# Mutating a helical minibinder against a Leifsonia antitoxin-domain protein

The target is an antitoxin Xre/MbcA/ParS-like toxin-binding domain-containing protein from Leifsonia, possibly just one domain of it. Its site spans short helices and loops, mixing hydrophobic and acidic side chains.

Target sequence: MAPRGKDKEVIWLAQCLLDGIGASLLSRLAGTESPLGAYVWPEWGDPGPDAAEAARVRVAYDVWKMLAPRRGDDWVVEWLMTPNPVVGRRPADAIAADDFAGVLQAAQFVRDGDALDDPDEDEEYEEEL

Starting binder, 63 residues: SVIEEFRREVKKAYERLTPKERFSTRILTKMIDREYESYSPEDKEMFEEILRKQIERLKRKLQ

Co-folded model of the target and the binder:
């Protein structure tokens, strides 16, 4: 990854997350100083996400894509802010601390449980995004 | 207010916006509806400046 973000993909992922989980939560998990942080990346030029912010955005996006299609955005917001025993803290705070593996594992547990409740998902591949 | 003006200008210009512009407008509307009241005074002022820039863009769509 480049040291300083002109990565249009990451900026787009952040825009999707702004739409889905909101600016305040995105700012918290990415570690930006302002809730406006990710919105201003495309509007204010050069100070795009750094490598750490980009990694956090990518993990948050993966979690959101894993969970929101079945659970909805509001549920995912609540989940990210609720202490989780697999993670050992709030998933959002773990992401902000660059502690991704437990968050992804915890999200996978939720998705695996959702697949059991939906027979069509038990038998189908959920590819991409 | 800047927020009320933004809502009015979005309504006027909406049919002329590209899908990407509509998406950006939706994001700002959600920030207004869900989070603006919780922003610090400094962040509120910065957000309103963002809205003023977007209002000008929206007005140009109608010209």
């Amino acid at each position: 990854m480049a040291p300083r973000g002109k990565d249009k993909e990451v900026i787009w992922l952040a825009q999707c997350l702004l739409d889905g989980i909101g600016a305040s939560l995105l700012s918290r998990l990415a570690g930006t100083e302002s809730p406006l942080g990710a919105y201003v990346w495309p509007e204010w030029g050069d100070p795009g996400p750094d490598a750490a912010e980009a990694a956090r955005v990518r993990v948050a996006y993966d979690v959101w894509k894993m969970l929101a299609p079945r659970r909805g955005d509001d549920w995912v917001v609540e989940w990210l802010m609720t202490p989780n025993p697999v993670v050992g803290r709030r998933p959002a705070d773990a992401i902000a601390a660059d502690d991704f593996a437990g968050v992804l594992q915890a999200a996978q547990f939720v998705r695996d449980g959702d697949a059991l409740d939906d027979p069509d998902e038990d038998e189908e591949y959920e590819e991409e995004l | 207010s800047v927020i009320e003006e933004f809502r009015r200008e979005v309504k006027k210009a909406y049919e002329r916006l590209t899908p990407k512009e509509r998406f950006s407008t939706r994001i700002l509307t959600k920030m207004i509806d869900r989070e603006y009241e919780s922003y610090s005074p400094e962040d509120k002022e910065m957000f309103e400046e963002i809205l003023r820039k977007q209002i000008e863009r929206l007005k140009r769509k109608l010209q």

Nothing here is measured: all structures and binding effects are computational predictions.

Binder helix 2 lies along target W12, Q15, D19, A23 and Y39, while the following loop and helix 3 cover target P35 and L36. Each design mutates the parent, the best binder so far, and is compared with it.

## 1. E15P

Binder E15, in helix 1, has no stable target contact. Once E15P is in the sequence, predicted affinity is about the same, and the parent stays. Proline makes no contact either. It usually disrupts helices, but may be tolerated near this one's end.

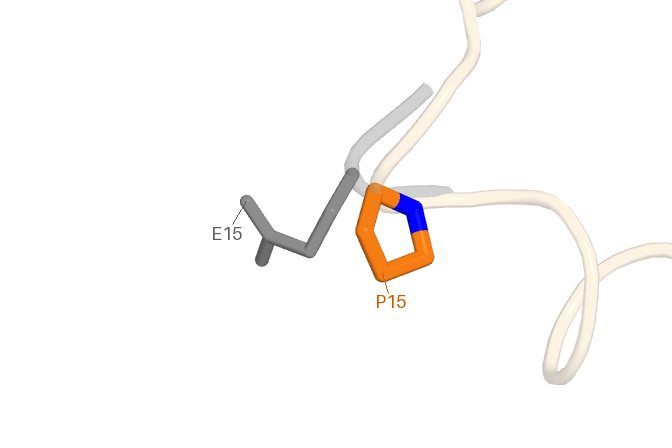
E15P, with no target residue close enough to draw; close-ups show old side chains in gray, new ones in orange and target residues in blue. These views use one predicted model apiece and draw its polar contacts as dashes; the text counts only contacts that most of the models share.

## 2. E9K

Binder E9, also in helix 1, makes no lasting contact with the target. Under E9K, the modelled interface becomes weaker, with no reliable binding pose. Contacts do not explain this, though the charge reversal might disturb the binder's own helix.

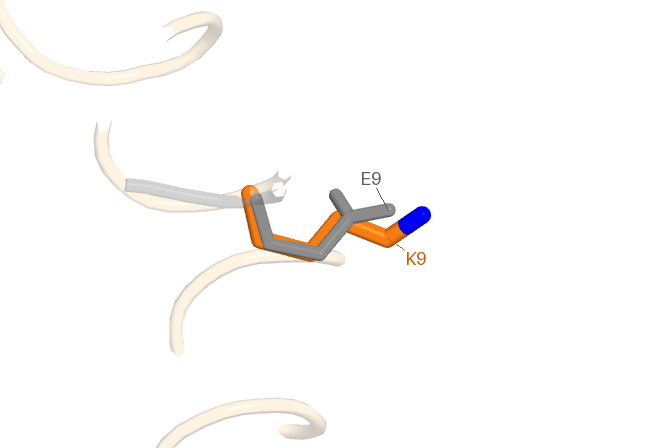
E9K overlaid on the parent's pose, with no target residue in range.

## 3. Q54W

Binder Q54, in helix 3, only grazes target Y39. My read on Q54W is a probable loss in predicted affinity. The binder's placement becomes uncertain, perhaps because the large indole crowds the interface edge.

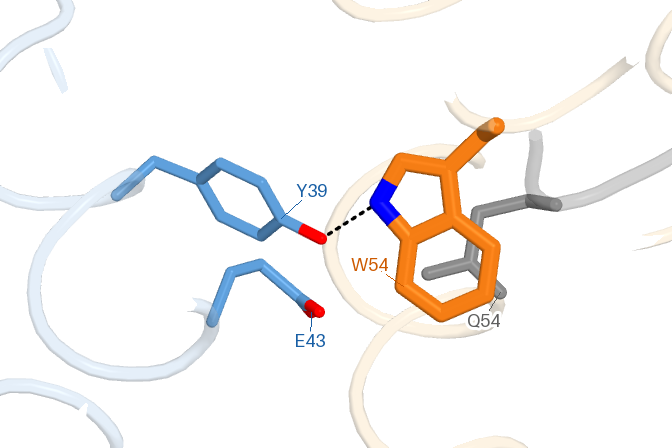
Q54W with target Y39 and E43.

## 4. I27P

Binder I27, in helix 2, packs against target Q15, L18, D19 and Y39. With I27P in place, affinity is expected to be lower, and no convincing pose emerges. Proline likely gives up packing and distorts the helix at the heart of the interface.

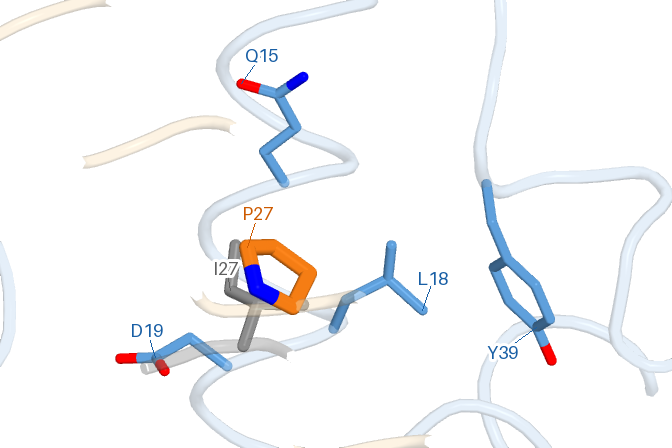
I27P with target Q15, L18, D19 and Y39.

## 5. R26K

Binder R26, in helix 2, forms a salt bridge with target D19. Under R26K, the computed interface weakens and the pose is unresolved. Lysine keeps the charge, so arginine's reach and its flat, hydrogen-bonding guanidinium group probably matter.

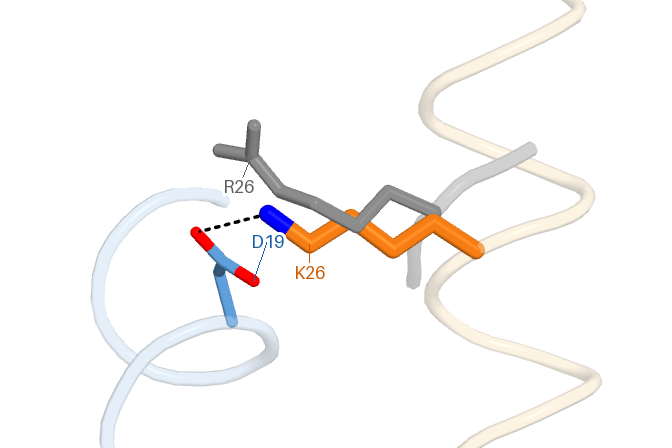
R26K with target D19.

## 6. F23L/T29S

In binder helix 2, F23 rests on target W12, Q15 and D19, while T29 has no regular contact. I read F23L/T29S as a probable gain in predicted affinity, and it becomes the parent.

L23 keeps W12 and D19, and S29 stays off the target. Binder M31 loses its packing on target Y39, and binder E35 on target G22. The smaller leucine may fit more easily, but this design cannot separate the two mutations.

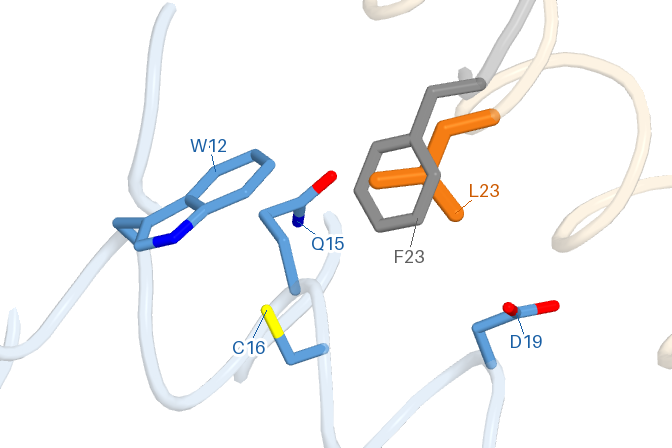
F23L with target W12, Q15, C16 and D19.

## 7. I3Y

Binder I3, early in helix 1, has no persistent target contact. Once I3Y is in the sequence, predicted affinity is much higher, making this the new parent. Y3 does not engage the target either, and binder I50 loses contact with target W44. The contacts leave the gain unexplained; tyrosine might stabilize the binder's fold.

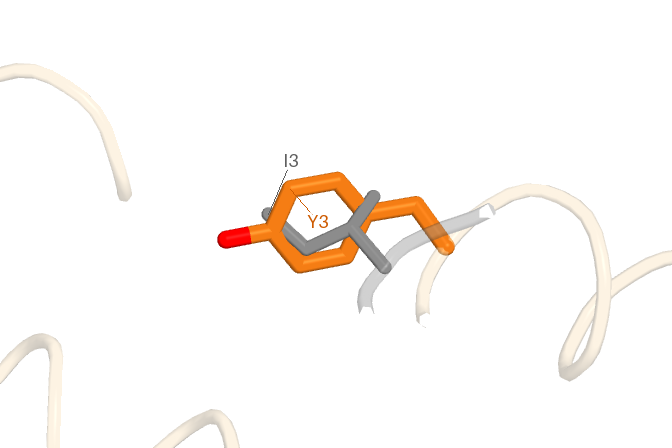
I3Y, with no target residue near enough to draw.

## 8. L23I

In this parent's model, binder L23 touches target W12, Q15 and D19. Under L23I, the predicted interface becomes much weaker. Isoleucine keeps W12 and Q15 but loses D19. The two side chains are the same size, so branching next to the backbone is probably the wrong shape here.

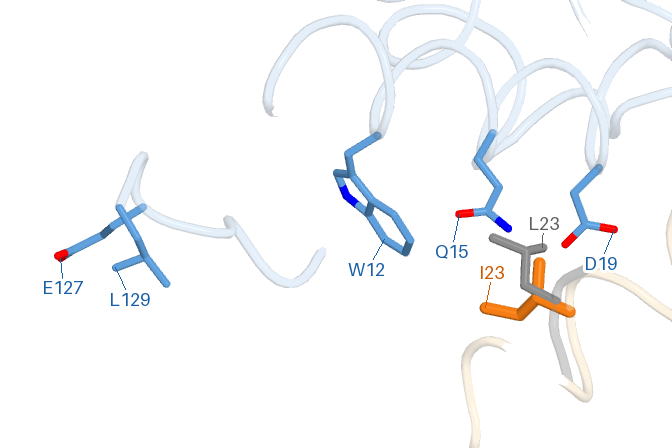
L23I with target W12, Q15, D19, E127 and L129.

## 9. K30E

Binder K30, in helix 2, forms a salt bridge with target D19 and hydrogen-bonds to its backbone. My read on K30E is a large loss in predicted affinity, with no dependable pose. Glutamate can supply neither interaction and likely repels the aspartate.

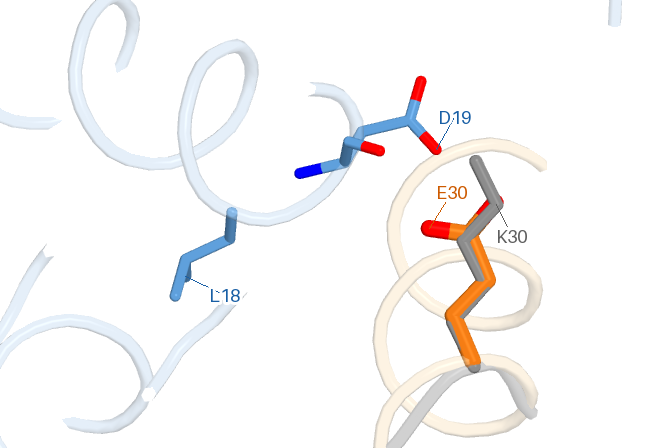
K30E overlaid on the parent's pose, with target L18 and D19.

## 10. L28I/E35I

In binder helix 2, L28 packs against target Y39. Binder E35 lies against target A23 and S24, hydrogen-bonding to both backbones and the serine side chain. With L28I/E35I, computed affinity is far lower and the pose is uncertain. Isoleucine cannot replace glutamate's hydrogen bonds, a plausible cause, but altered packing at 28 could contribute.

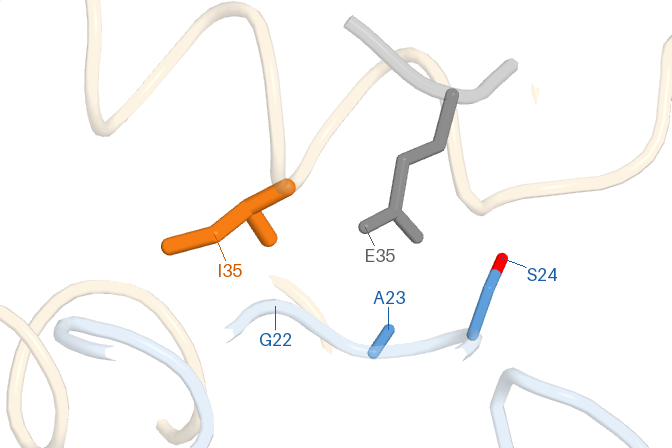
E35I overlaid on the parent's pose, with target G22, A23 and S24.

## 11. S24M/R26N

Binder S24, in helix 2, hydrogen-bonds to target Y39, and binder R26 pairs with target D19. Under S24M/R26N, the modelled interface becomes far weaker, with no credible pose. Methionine lacks the hydroxyl, and asparagine is short and neutral, so either could be responsible.

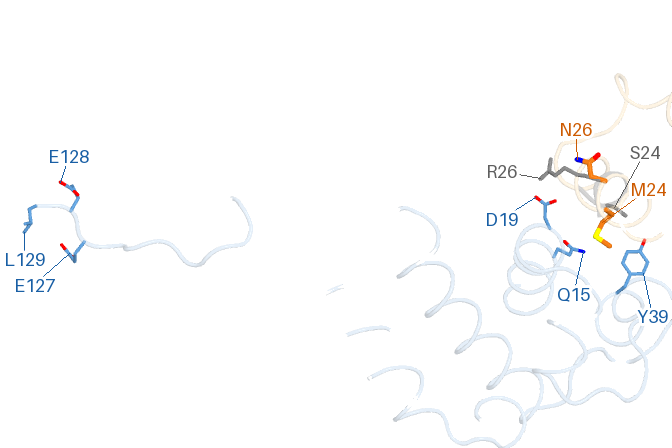
S24M/R26N with target Q15, D19, Y39 and E127 to L129.

## 12. K20Q

Binder K20, at the start of helix 2, leans on target W12. For K20Q, the prediction is probably no real difference in affinity, so the parent stays. Glutamine only brushes W12, suggesting that close packing here is dispensable.

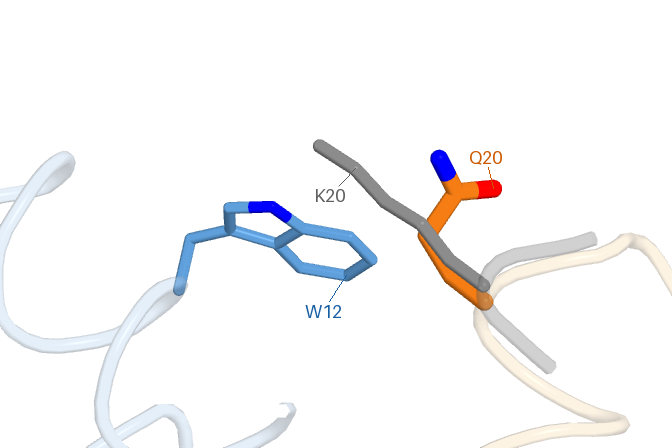
K20Q with target W12.

## 13. K20E

The parent still has K20 against target W12. Once K20E is in the sequence, expected affinity is lower. Glutamate holds no stable target contact. Since similarly sized glutamine is tolerated, the likely problem is negative charge beside an aromatic ring on an acidic target.

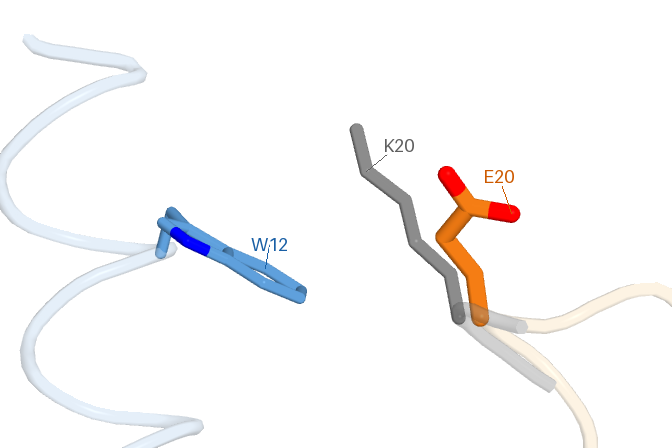
K20E with target W12.

## 14. I27F

Binder I27 sits among target Q15, L18, D19 and Y39. Under I27F, the predicted interface becomes much weaker, and the binder cannot be placed reliably. The rigid ring is probably too bulky for this hollow.

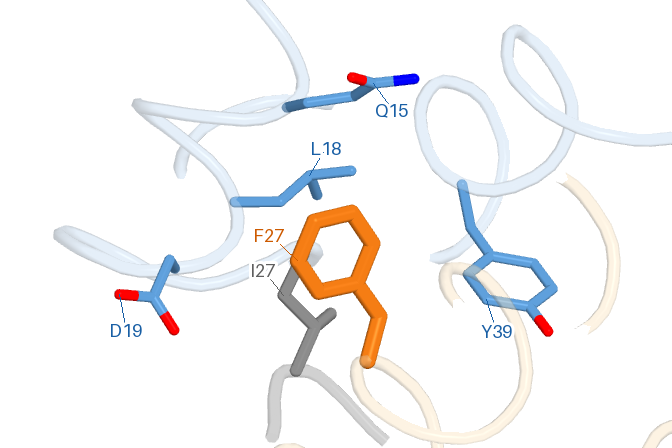
I27F with target Q15, L18, D19 and Y39.

## 15. Y14E/R26Q

Binder Y14, in helix 1, has no consistent target contact, while R26 bridges to target D19. I read Y14E/R26Q as a large loss in predicted affinity.

Q26 hydrogen-bonds to D19 without the charge pairing, E14 stays off the target, and binder I50 regains target W44. Losing the salt bridge probably hurts, though removing Y14 could also unsettle the fold.

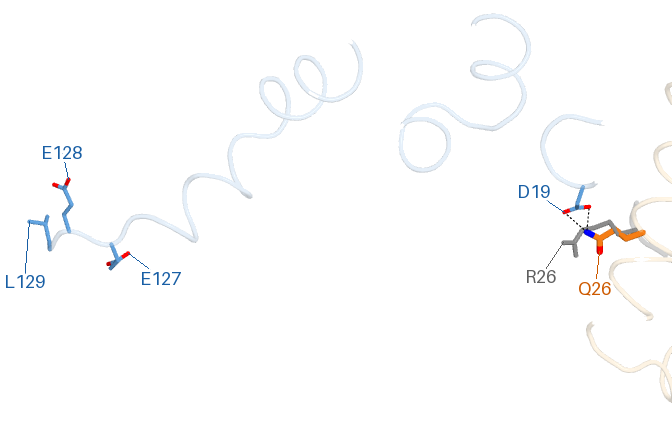
R26Q with target D19 and E127 to L129.

## 16. Y39W

The binder's own Y39, in the loop after helix 2, covers target P35 and L36. With Y39W in place, predicted affinity is higher, and this design becomes the parent.

W39 keeps both contacts, reaches target A23 and hydrogen-bonds to target S24. Binder M31 and I50 gain packing on target L36, while binder E35 no longer packs against target S24. The larger indole likely fills out this hydrophobic patch while offering a hydrogen-bond donor.

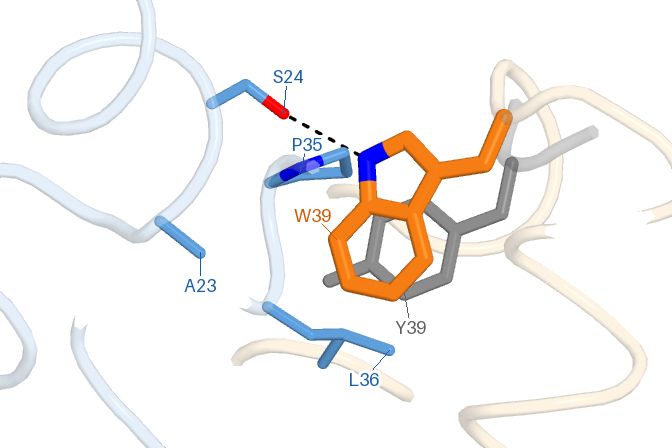
Binder Y39W with target A23, S24, P35 and L36.

## 17. L23F

Binder L23 now contacts target W12 and D19. Under L23F, which restores the starting residue, the computed interface becomes far weaker.

Phenylalanine adds target Q15, but binder I27 loses it, and the salt bridge from binder R57 to target E43 disappears. The ring may shift the binder out of place. Because S29 is retained, this suggests leucine contributed to the gain in design 6.

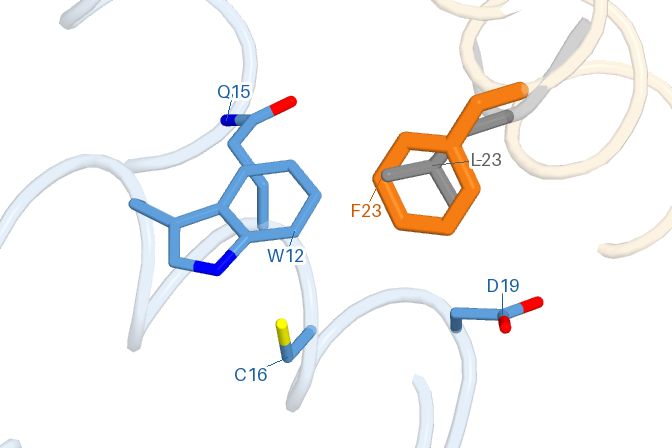
L23F with target W12, Q15, C16 and D19.

## 18. I27V

Binder I27 again contacts target Q15, L18, D19 and Y39. My read on I27V is a probable loss in predicted affinity. Valine, one carbon smaller, keeps the other residues but loses Q15. It likely underfills the space that phenylalanine seems to overfill.

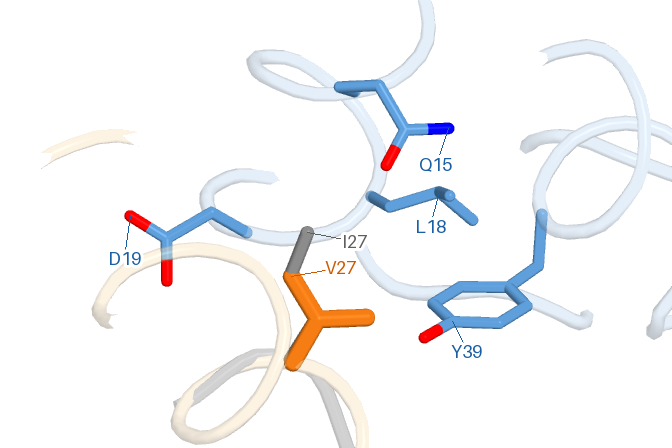
I27V with target Q15, L18, D19 and Y39.

## 19. E35Y

Binder E35 lies against target G22 and A23, hydrogen-bonding to the A23 and S24 backbones and the S24 side chain. Once E35Y is in the sequence, predicted affinity is much lower, with no trustworthy pose. Like isoleucine, tyrosine lacks the carboxylate that probably anchors the binder at the start of this target helix.

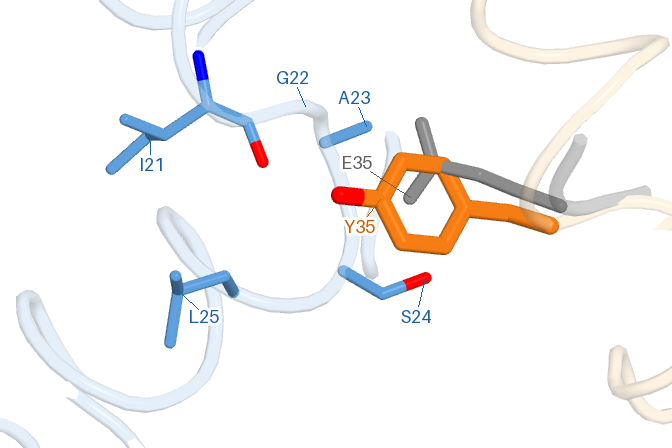
E35Y overlaid on the parent's pose, with target I21 to L25.

## What this target wants

The best binder is design 16, carrying I3Y/F23L/T29S/Y39W. Its interface is modelled with confidence, and it is predicted to bind much better than the start.

Final sequence: SVYEEFRREVKKAYERLTPKERLSTRILSKMIDREYESWSPEDKEMFEEILRKQIERLKRKLQ

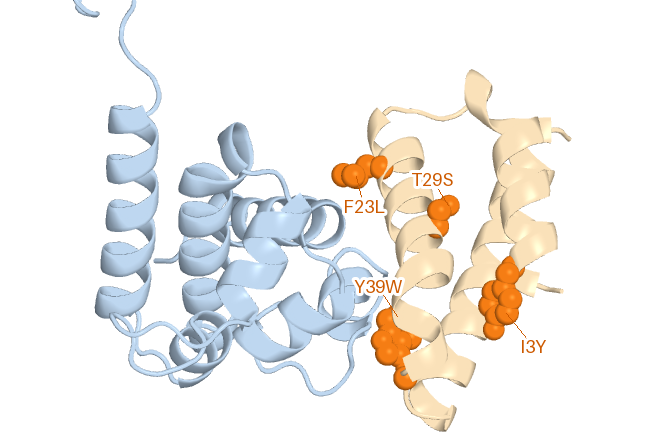
The final complex, with the target in pale blue, the binder in pale orange and side chains that differ from the start as orange spheres.

The predictions favor arginine at binder 26 and lysine at 30 around target D19, and glutamate at 35 against target A23 and S24. They favor closely fitted aliphatic side chains in helix 2: leucine at 23 beside target W12, and isoleucine at 27 between target L18 and Y39. Tryptophan is preferred at binder 39, covering target P35 and L36. Tyrosine at binder 3 is favored too, for reasons the contacts do not reveal.

Binder S24 and L28, both against target Y39, are mutated only alongside other residues, so their individual importance is uncertain. Binder M31, M46, F47 and I50 pack around target L36, while binder D43 and R57 bond to target S34 and E43; none of these is tested.

The predictions argue against negative charge at binder 20 or 30, aromatic rings at 23, 27 or 35, and tryptophan at 54. They also disfavor proline at 27, lysine at 9, and even the conservative swaps L23I, R26K and I27V.